Side-chain requirements of a minibinder for BolA

A binder at this site on BolA, a DNA-binding transcriptional regulator from a Porticoccaceae bacterium, has to cover both a helix and the edge of a sheet, where hydrophobic side chains lie among histidines, an arginine and backbone polar groups. The chemical problem was to bury the former while accommodating the latter. All structures were predicted, and every outcome rests on a computed assessment of the interface, not on measurement.

Target sequence: MKEPVKNKIVERLTEEFNPDFLEVINESSSHSVPLGSESHFKVILVSESFVGLNLVQRHRRVYSALSHEMENQIHALTMQTLAPKEWEDQGLKIHNSPVCLSEKV

Starting 93-residue minibinder: MKSKKQAKKDAEEALRLLKEIQKAVGSQNPFYGEVVNELMELVSDFFKEGPNPAIAASLRELLVLNMKKFGQYMSPPVKKKFEKVIEILKRQQ

Structure prediction before any mutation:
């Protein structure tokens, strides 16, 4: 099986958050680790589960969902945790030059 | 009870220390620099939301967990800065 740790992360996060969007990126190859290593991950997770939660609460939920993997396989984890409306607004800001749109005098 | 001015000073000190940590750790491993940037975002968000003891405790736990993960890449002065950030958060209500 190729990428067993990545696949486990996808499975865990899908079960816990039923996400609108999930991307799990193995970032290990950009570090001094053996080829094929699965120790450094970036996660982009969009879920209704994050509505009403602040960033600290969202991060805690993700770390809890991956607690087994964090103890055993994952050396470093970064994440972006968004509610679906925030994801839509982020796309709009990118398209419409967010600084002008959000900070107009 | 902490004033809005003292909370702003605490936030500024914590974020300044985290920026110094980010530069030190990131020069050795860019991915851990990214992790510290995320911790900076969490700390910034926490202070914007105002004091909440449960959220402060959760944030401190996330900091401790990440210090355990990449503390081996920190010199003793850098570790001391990280511990100071945790102490600043411990003082939050």
């Amino acid at each position: 099986m190729k990428e067993p740790v990545k696949n486990k992360i996808v499975e865990r996060l899908t079960e816990e958050f039923n996400p609108d969007f999930l991307e799990v990126i193995n970032e290990s190859s950009s570090h001094s680790v053996p080829l094929g290593s699965e120790s450094h991950f970036k996660v982009i997770l969009v879920s209704e589960s994050f509505v009403g939660l602040n960033l600290v609460q969202r991060h805690r939920r993700v770390y809890s969902a991956l607690s087994h993997e964090m103890e055993n396989q994952i050396h470093a984890l970064t994440m972006q945790t968004l509610a679906p409306k925030e994801w839509e607004d982020q796309g709009l800001k990118i398209h419409n030059s967010p600084v002008c749109l959000s900070e107009k005098v | 009870m902490k004033s809005k001015k003292q909370a702003k000073k605490d936030a500024e000190e914590a974020l300044r220390l985290l920026k110094e940590i980010q530069k030190a750790v990131g020069s050795q491993n860019p991915f851990y620099g990214e992790v510290v940037n995320e911790l900076m975002e969490l700390v910034s968000d926490f202070f914007k939301e105002g004091p909440n003891p449960a959220i402060a405790a959760s944030l401190r736990e996330l900091l401790v967990l990440n210090m355990k993960k990449f503390g081996q890449y920190m010199s003793p002065p850098v570790k001391k800065k990280f511990e100071k950030v945790i102490e600043i958060l411990k003082r939050q209500q």

The binder met the target mainly through its second and third helices. Mutations refer to the binder, and each trial was built on and compared with the reference, the best design up to that point.

Trial 1 introduced E61D in helix 3, where the glutamate lay against target R60 and formed a salt bridge with it. The mutation was predicted to be neutral and was not kept. The shorter aspartate only grazed R60, suggesting that this salt bridge contributed little.

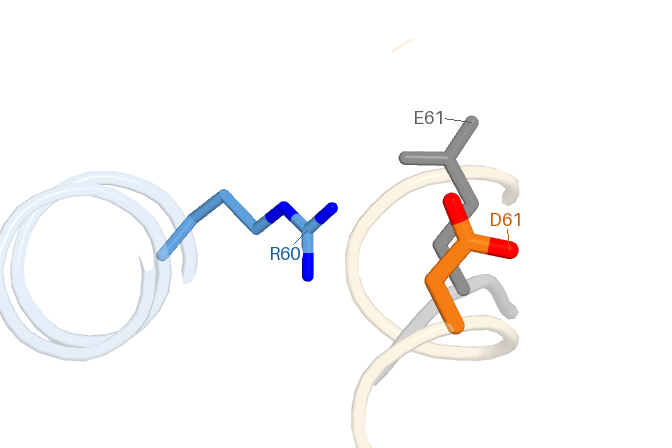
E61D beside target R60, with the old side chain in gray, the new one in orange and target residues in blue. Only one of the repeated predictions is pictured each time, with dashes for its possible hydrogen bonds; the text follows the consensus of the predictions, so the two can differ.

Trial 2 combined F31M+S58D. Binder F31, in helix 2, contacted target E27, H31, H40, F41, A76, L77 and T78, while binder S58, in helix 3, touched target R60. The modelled interaction got stronger, and this design became the reference. Methionine kept those neighbors except E27, and aspartate lay loosely near target V56, Q57 and R60. Binder V35 also reached target A76, and binder E38 gained a hydrogen bond to target H59. A flexible chain on the sheet or an acid near the arginine could have helped, but the two were not separated.

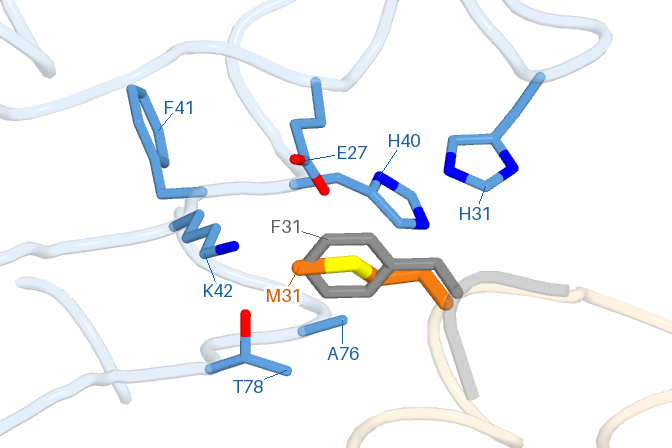
F31M among target E27, H31, H40, F41, A76 and T78.

Trial 3 made E38L in helix 2. The glutamate touched target T78 and hydrogen-bonded to target H59 and the M79 backbone. Leucine was predicted to be deleterious. It contacted H59 and T78 but could form neither bond, and a salt bridge appearing between binder D58 and target R60 did not compensate. A nonpolar branch probably suited these polar surroundings poorly.

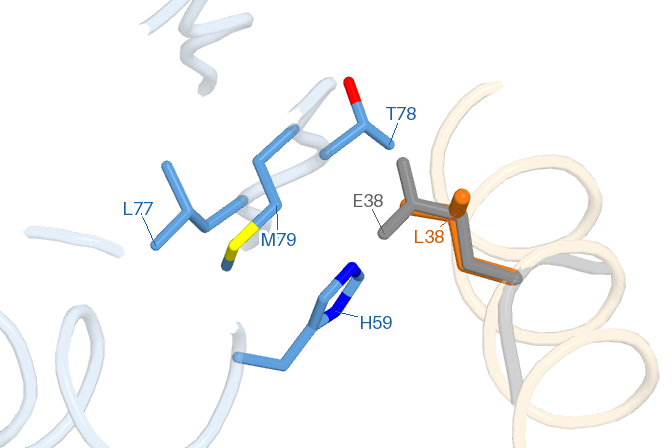
E38L with target H59, L77, T78 and M79.

In trial 4, L62I altered a helix 3 residue resting against target H59, R60 and Y63. The change was predicted to be beneficial and was carried forward. Isoleucine kept the same partners, and binder D58 formed a salt bridge with target R60, although binder E38 lost its bond to target H59 and binder E61 drew back from R60. Branching nearer the backbone may have fitted the target helix better.

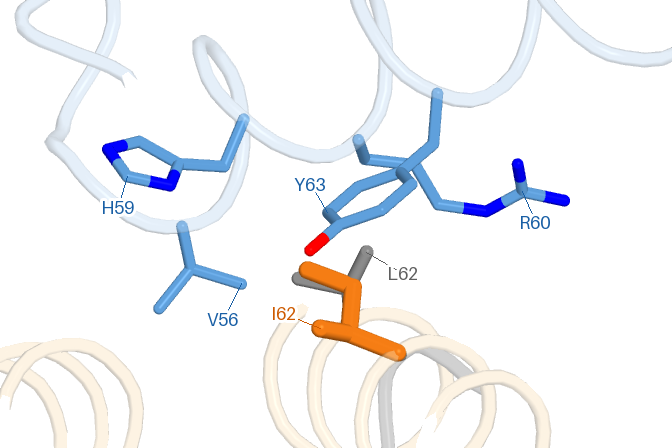
L62I with target V56, H59, R60 and Y63.

Trial 5 tested L42F, at a helix 2 leucine nestled among target L55, V56 and H59. The modelled interaction got much weaker. Phenylalanine touched the same residues, while binder E38 lost contact with target M79. The ring was probably too large for this hydrophobic patch.

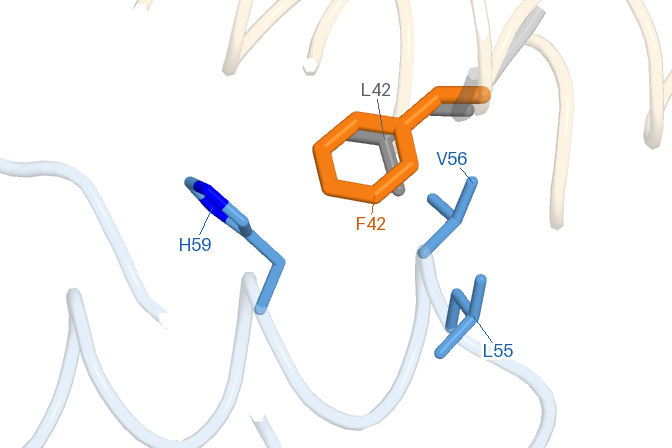
L42F against target L55, V56 and H59.

Trial 6 introduced E38K, where the glutamate now contacted target H59, T78 and M79 and hydrogen-bonded to the M79 backbone. A deleterious effect was predicted. Lysine retained only T78. Its long, positively charged side chain may have been unwelcome near the histidine and a backbone amide.

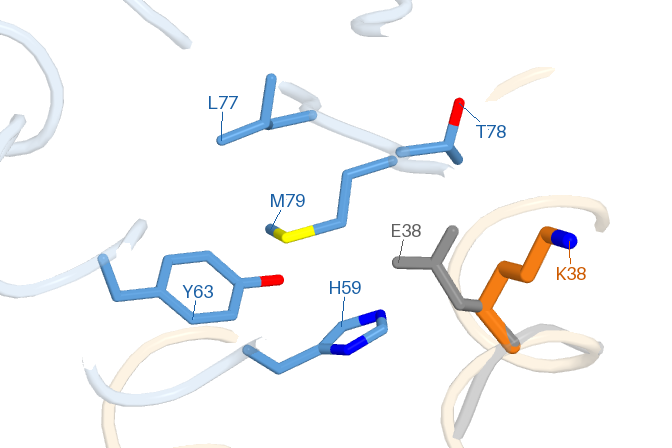
E38K with target H59, Y63, L77, T78 and M79.

Trial 7 made I62W, replacing the isoleucine that met target H59, R60 and Y63. This was predicted to be strongly deleterious. Tryptophan touched H59 and hydrogen-bonded to Y63 but left R60. Binder E38 regained its bond to target H59, yet binder M31, E38 and N66 lost their links to target F41, M79 and Y63, respectively. Such scattered losses suggested that the indole displaced the binder.

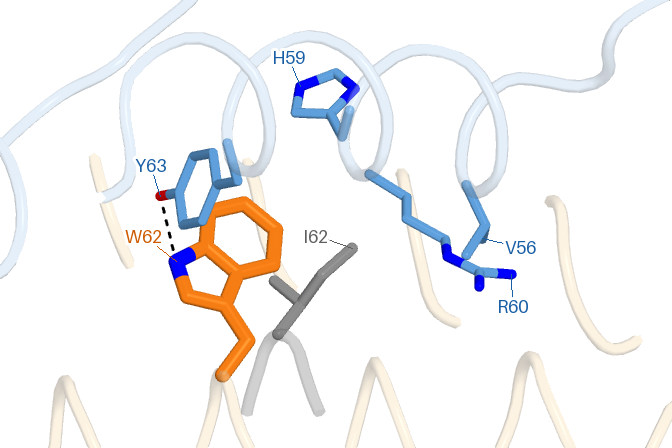
I62W with target V56, H59, R60 and Y63.

In trial 8, E38S replaced the glutamate lying against target H59, T78 and the M79 backbone. The modelled interaction was essentially unchanged, and the reference stood. Serine merely brushed H59. The backbone hydrogen bond therefore seemed dispensable, and leucine and lysine had more likely suffered from what they added than from what they removed.

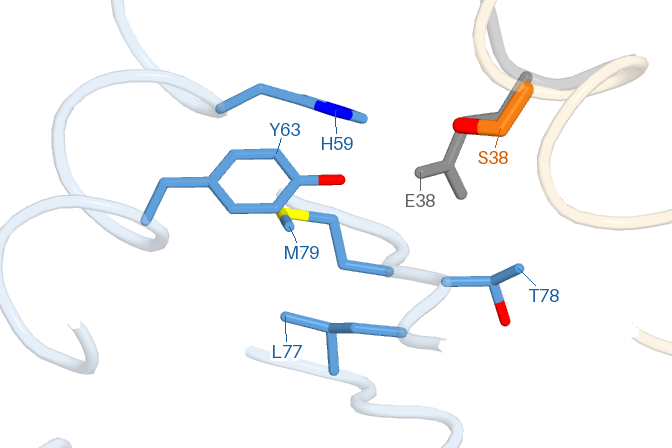
E38S with target H59, Y63, L77, T78 and M79.

Trial 9 paired E34D+L65F. Binder E34, in helix 2, sat near the similarly charged target E27, and binder L65, in helix 3, touched target Y63. Together they weakened the modelled interaction. Aspartate stayed near E27, while phenylalanine extended to target M70, which binder K69 no longer lay against. Binder E38 gained a bond to target H59. The ring may have crowded the lysine, though this trial alone could not assign the cause.

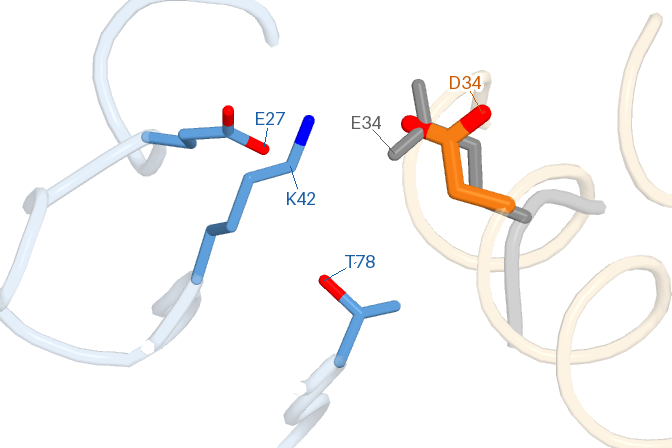
E34D with target E27, K42 and T78.

Trial 10 combined I62H+K69T. Binder I62 contacted target H59, R60 and Y63, while binder K69, in helix 3, touched target M70 and H75 and hydrogen-bonded to the backbones of M70 and I74. The pair was predicted to be strongly deleterious. Histidine kept the isoleucine's neighbors, but threonine only touched M70. Binder Y32 and F70 found new contacts, while binder E38 and I55 lost some. Both a polar ring at 62 and the missing lysine bonds were plausible causes.

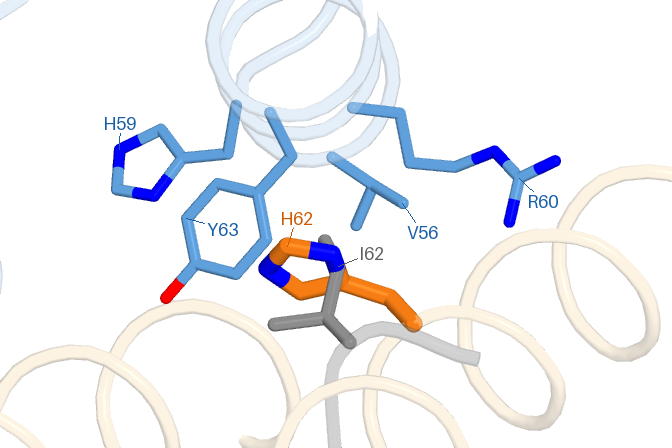
I62H with target V56, H59, R60 and Y63.

Trial 11 tested E34D alone, again changing the acid near target E27. The prediction was neutral, and the mutation was not retained. Aspartate made only glancing contact with target T78. This pointed to L65F, alone or through the combination, as the liability in trial 9.

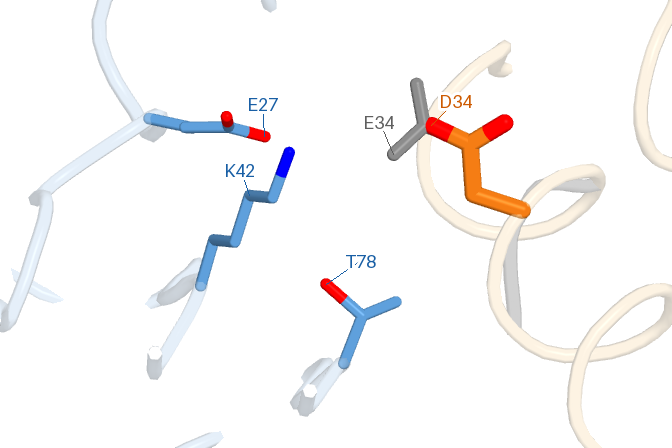
E34D with target E27, K42 and T78.

Trial 12 introduced L59W in helix 3, where the leucine touched target V56. The modelled interaction became far weaker. The binder could not be placed reliably, so no new contacts could be read. Tryptophan may have been too bulky for the interface or for the binder's own core.

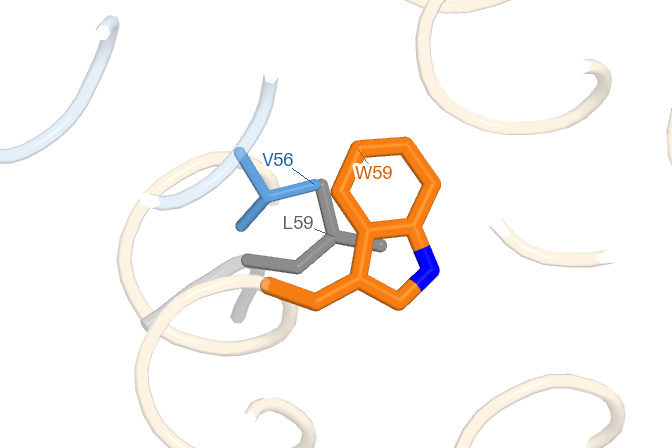
L59W near target V56.

Trial 13 made E34H+I55S, changing the acid near target E27 and a helix 3 isoleucine that contacted target V56 and Q57. The combination was predicted to be neutral and was set aside. Histidine skimmed target T78, and serine lay loosely by target N54 and V56. Neither position appeared critical, although opposing effects could have cancelled.

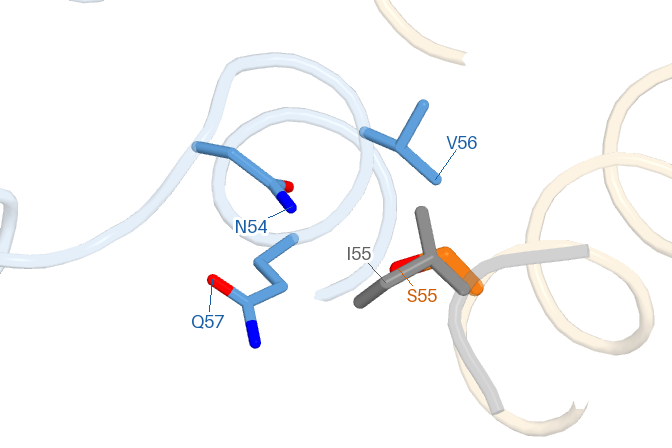
I55S with target N54, V56 and Q57.

In trial 14, N66T replaced a helix 3 asparagine hydrogen-bonded to target Y63. The modelled interaction got weaker. Threonine made no consistent target contact, and binder I62 also lost Y63, despite a restored bond between binder E38 and target H59. The asparagine probably helped position the tyrosine, which threonine was too short to reach.

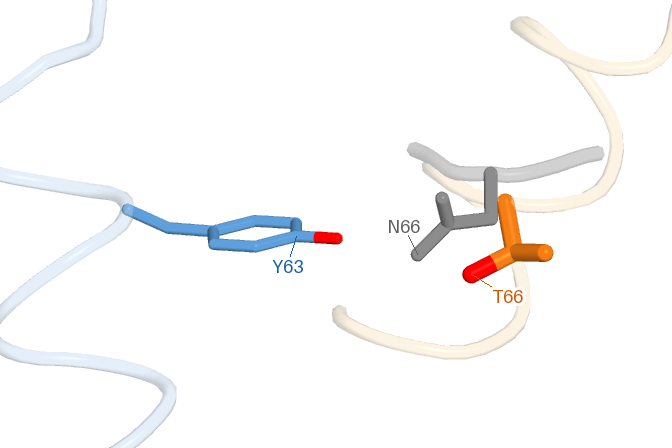
N66T beside target Y63.

Trial 15 tested E38Y at the glutamate adjoining target H59, T78 and M79. Tyrosine was predicted to be highly deleterious. It contacted target H59, Y63 and M79 and hydrogen-bonded to Y63, but binder M31 lost target F41 and L77. The ring seemed to gain its contacts by pushing helix 2 away from the sheet.

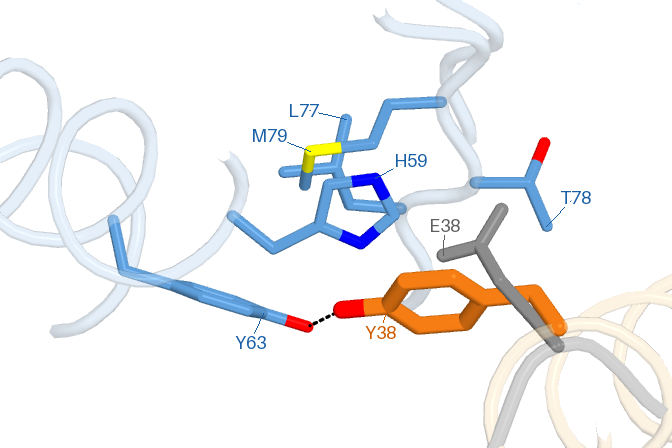
E38Y with target H59, Y63, L77, T78 and M79.

Trial 16 combined M31Y+K69W. Binder M31 lay against target E27, H40, F41 and A76 to T78, and binder K69 bonded to the backbones of target M70 and I74. A much weaker interaction was modelled. Tyrosine hydrogen-bonded to the F41 and A76 backbones but lost L77, and binder Y32 gained a bond to target H40. Tryptophan touched target M70 and H75 without the lysine's bonds. Either added bulk or those lost bonds could have been responsible.

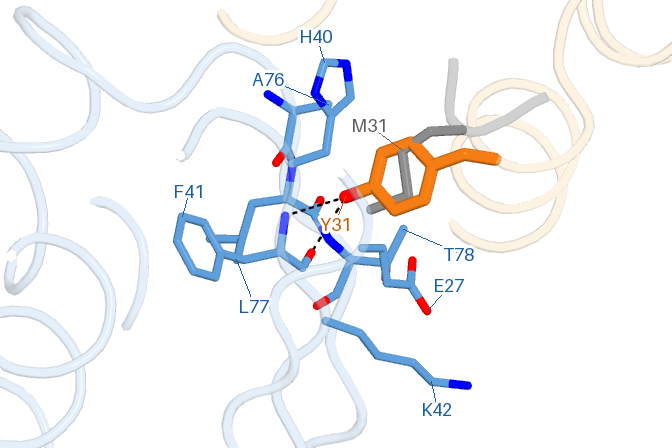
M31Y among target E27, H40, F41, A76, L77 and T78.

Trial 17 introduced N29D in the loop before helix 2, where the asparagine touched target H31 and hydrogen-bonded to both it and target H40. The mutation was predicted to be beneficial and entered the reference. Aspartate preserved both bonds and added no contacts. A carboxylate may simply have been the better partner for histidines, particularly if they were partly protonated.

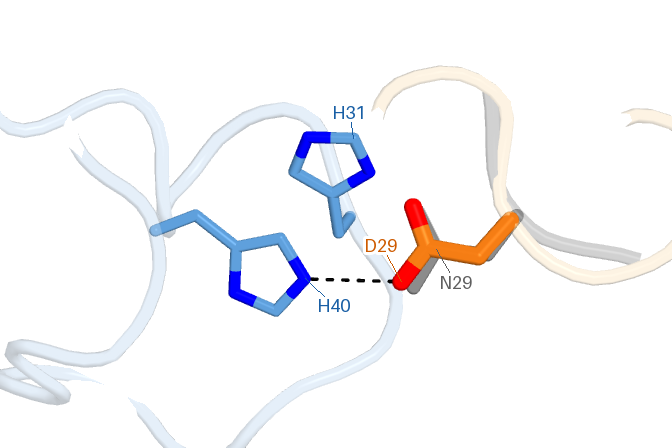
N29D with target H31 and H40.

Trial 18 made M31W, where the methionine contacted target H31, H40, F41 and A76 to T78. The modelled interaction weakened. Tryptophan reached target E27 but lost L77, and binder D29 lost its bond to target H40. The large rigid ring probably fitted less closely and disturbed the adjacent loop.

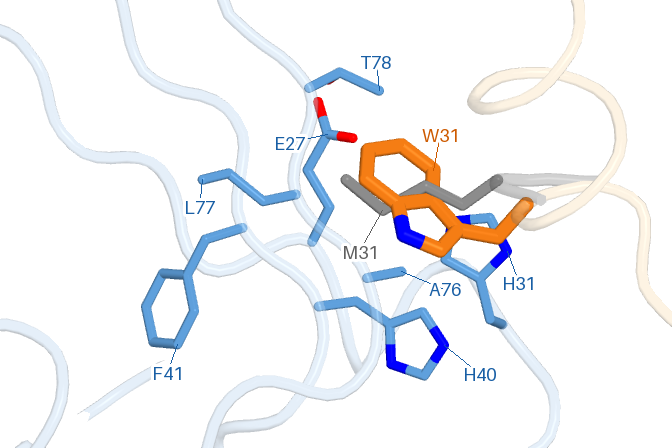
M31W among target E27, H31, H40, F41, A76, L77 and T78.

Trial 19 paired D45N+K48S in helix 2. Binder D45 touched target L55, whereas binder K48 had no lasting target contact. The predicted effect was neutral, leaving the reference in place. Asparagine still touched L55 and serine stayed clear of the target, suggesting that these charges mattered little.

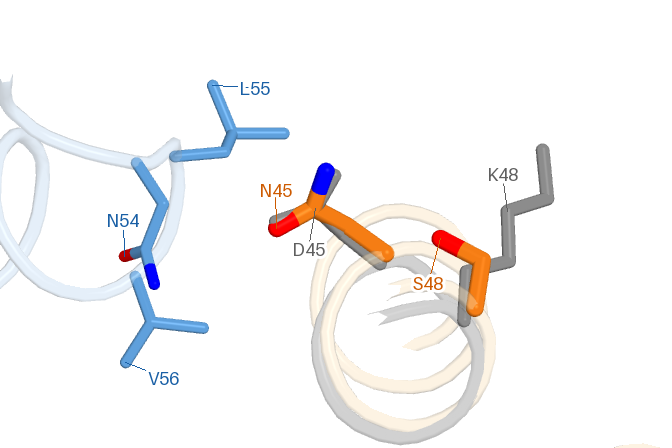
D45N+K48S with target N54, L55 and V56.

The best design was that of trial 17, carrying N29D+F31M+S58D+L62I. Its interface was confidently predicted, and its modelled interaction was much stronger than that of the starting design.

Final sequence: MKSKKQAKKDAEEALRLLKEIQKAVGSQDPMYGEVVNELMELVSDFFKEGPNPAIAADLREILVLNMKKFGQYMSPPVKKKFEKVIEILKRQQ

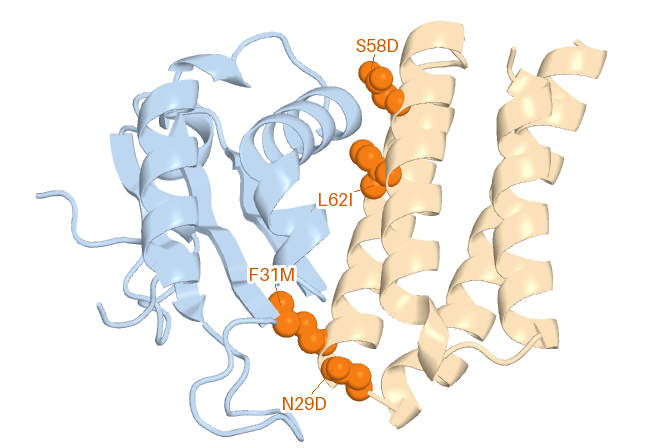
The final complex, with the target in pale blue, the binder in pale orange and side chains differing from the start as orange spheres.

Overall, the predictions favored aliphatic or flexible hydrophobic side chains at the center of the interface: binder M31 on the target sheet, L42 and L59 by target V56, and I62 against target H59, R60 and Y63. Around these, they favored aspartate at 29 for target H31 and H40 and asparagine at 66 for target Y63. An acid at 58 near target R60 and a lysine at 69 reaching the target backbone were also supported, though only through paired mutations. Binder position 38 accepted glutamate or serine but not leucine, lysine or tyrosine, while 34, 45, 48, 55 and 61 tolerated the changes tried. The clearest thing to avoid was aromatic bulk: every design that introduced a ring at binder position 31, 38, 42, 59, 62, 65 or 69 was predicted to bind more weakly, even when it gained hydrogen bonds.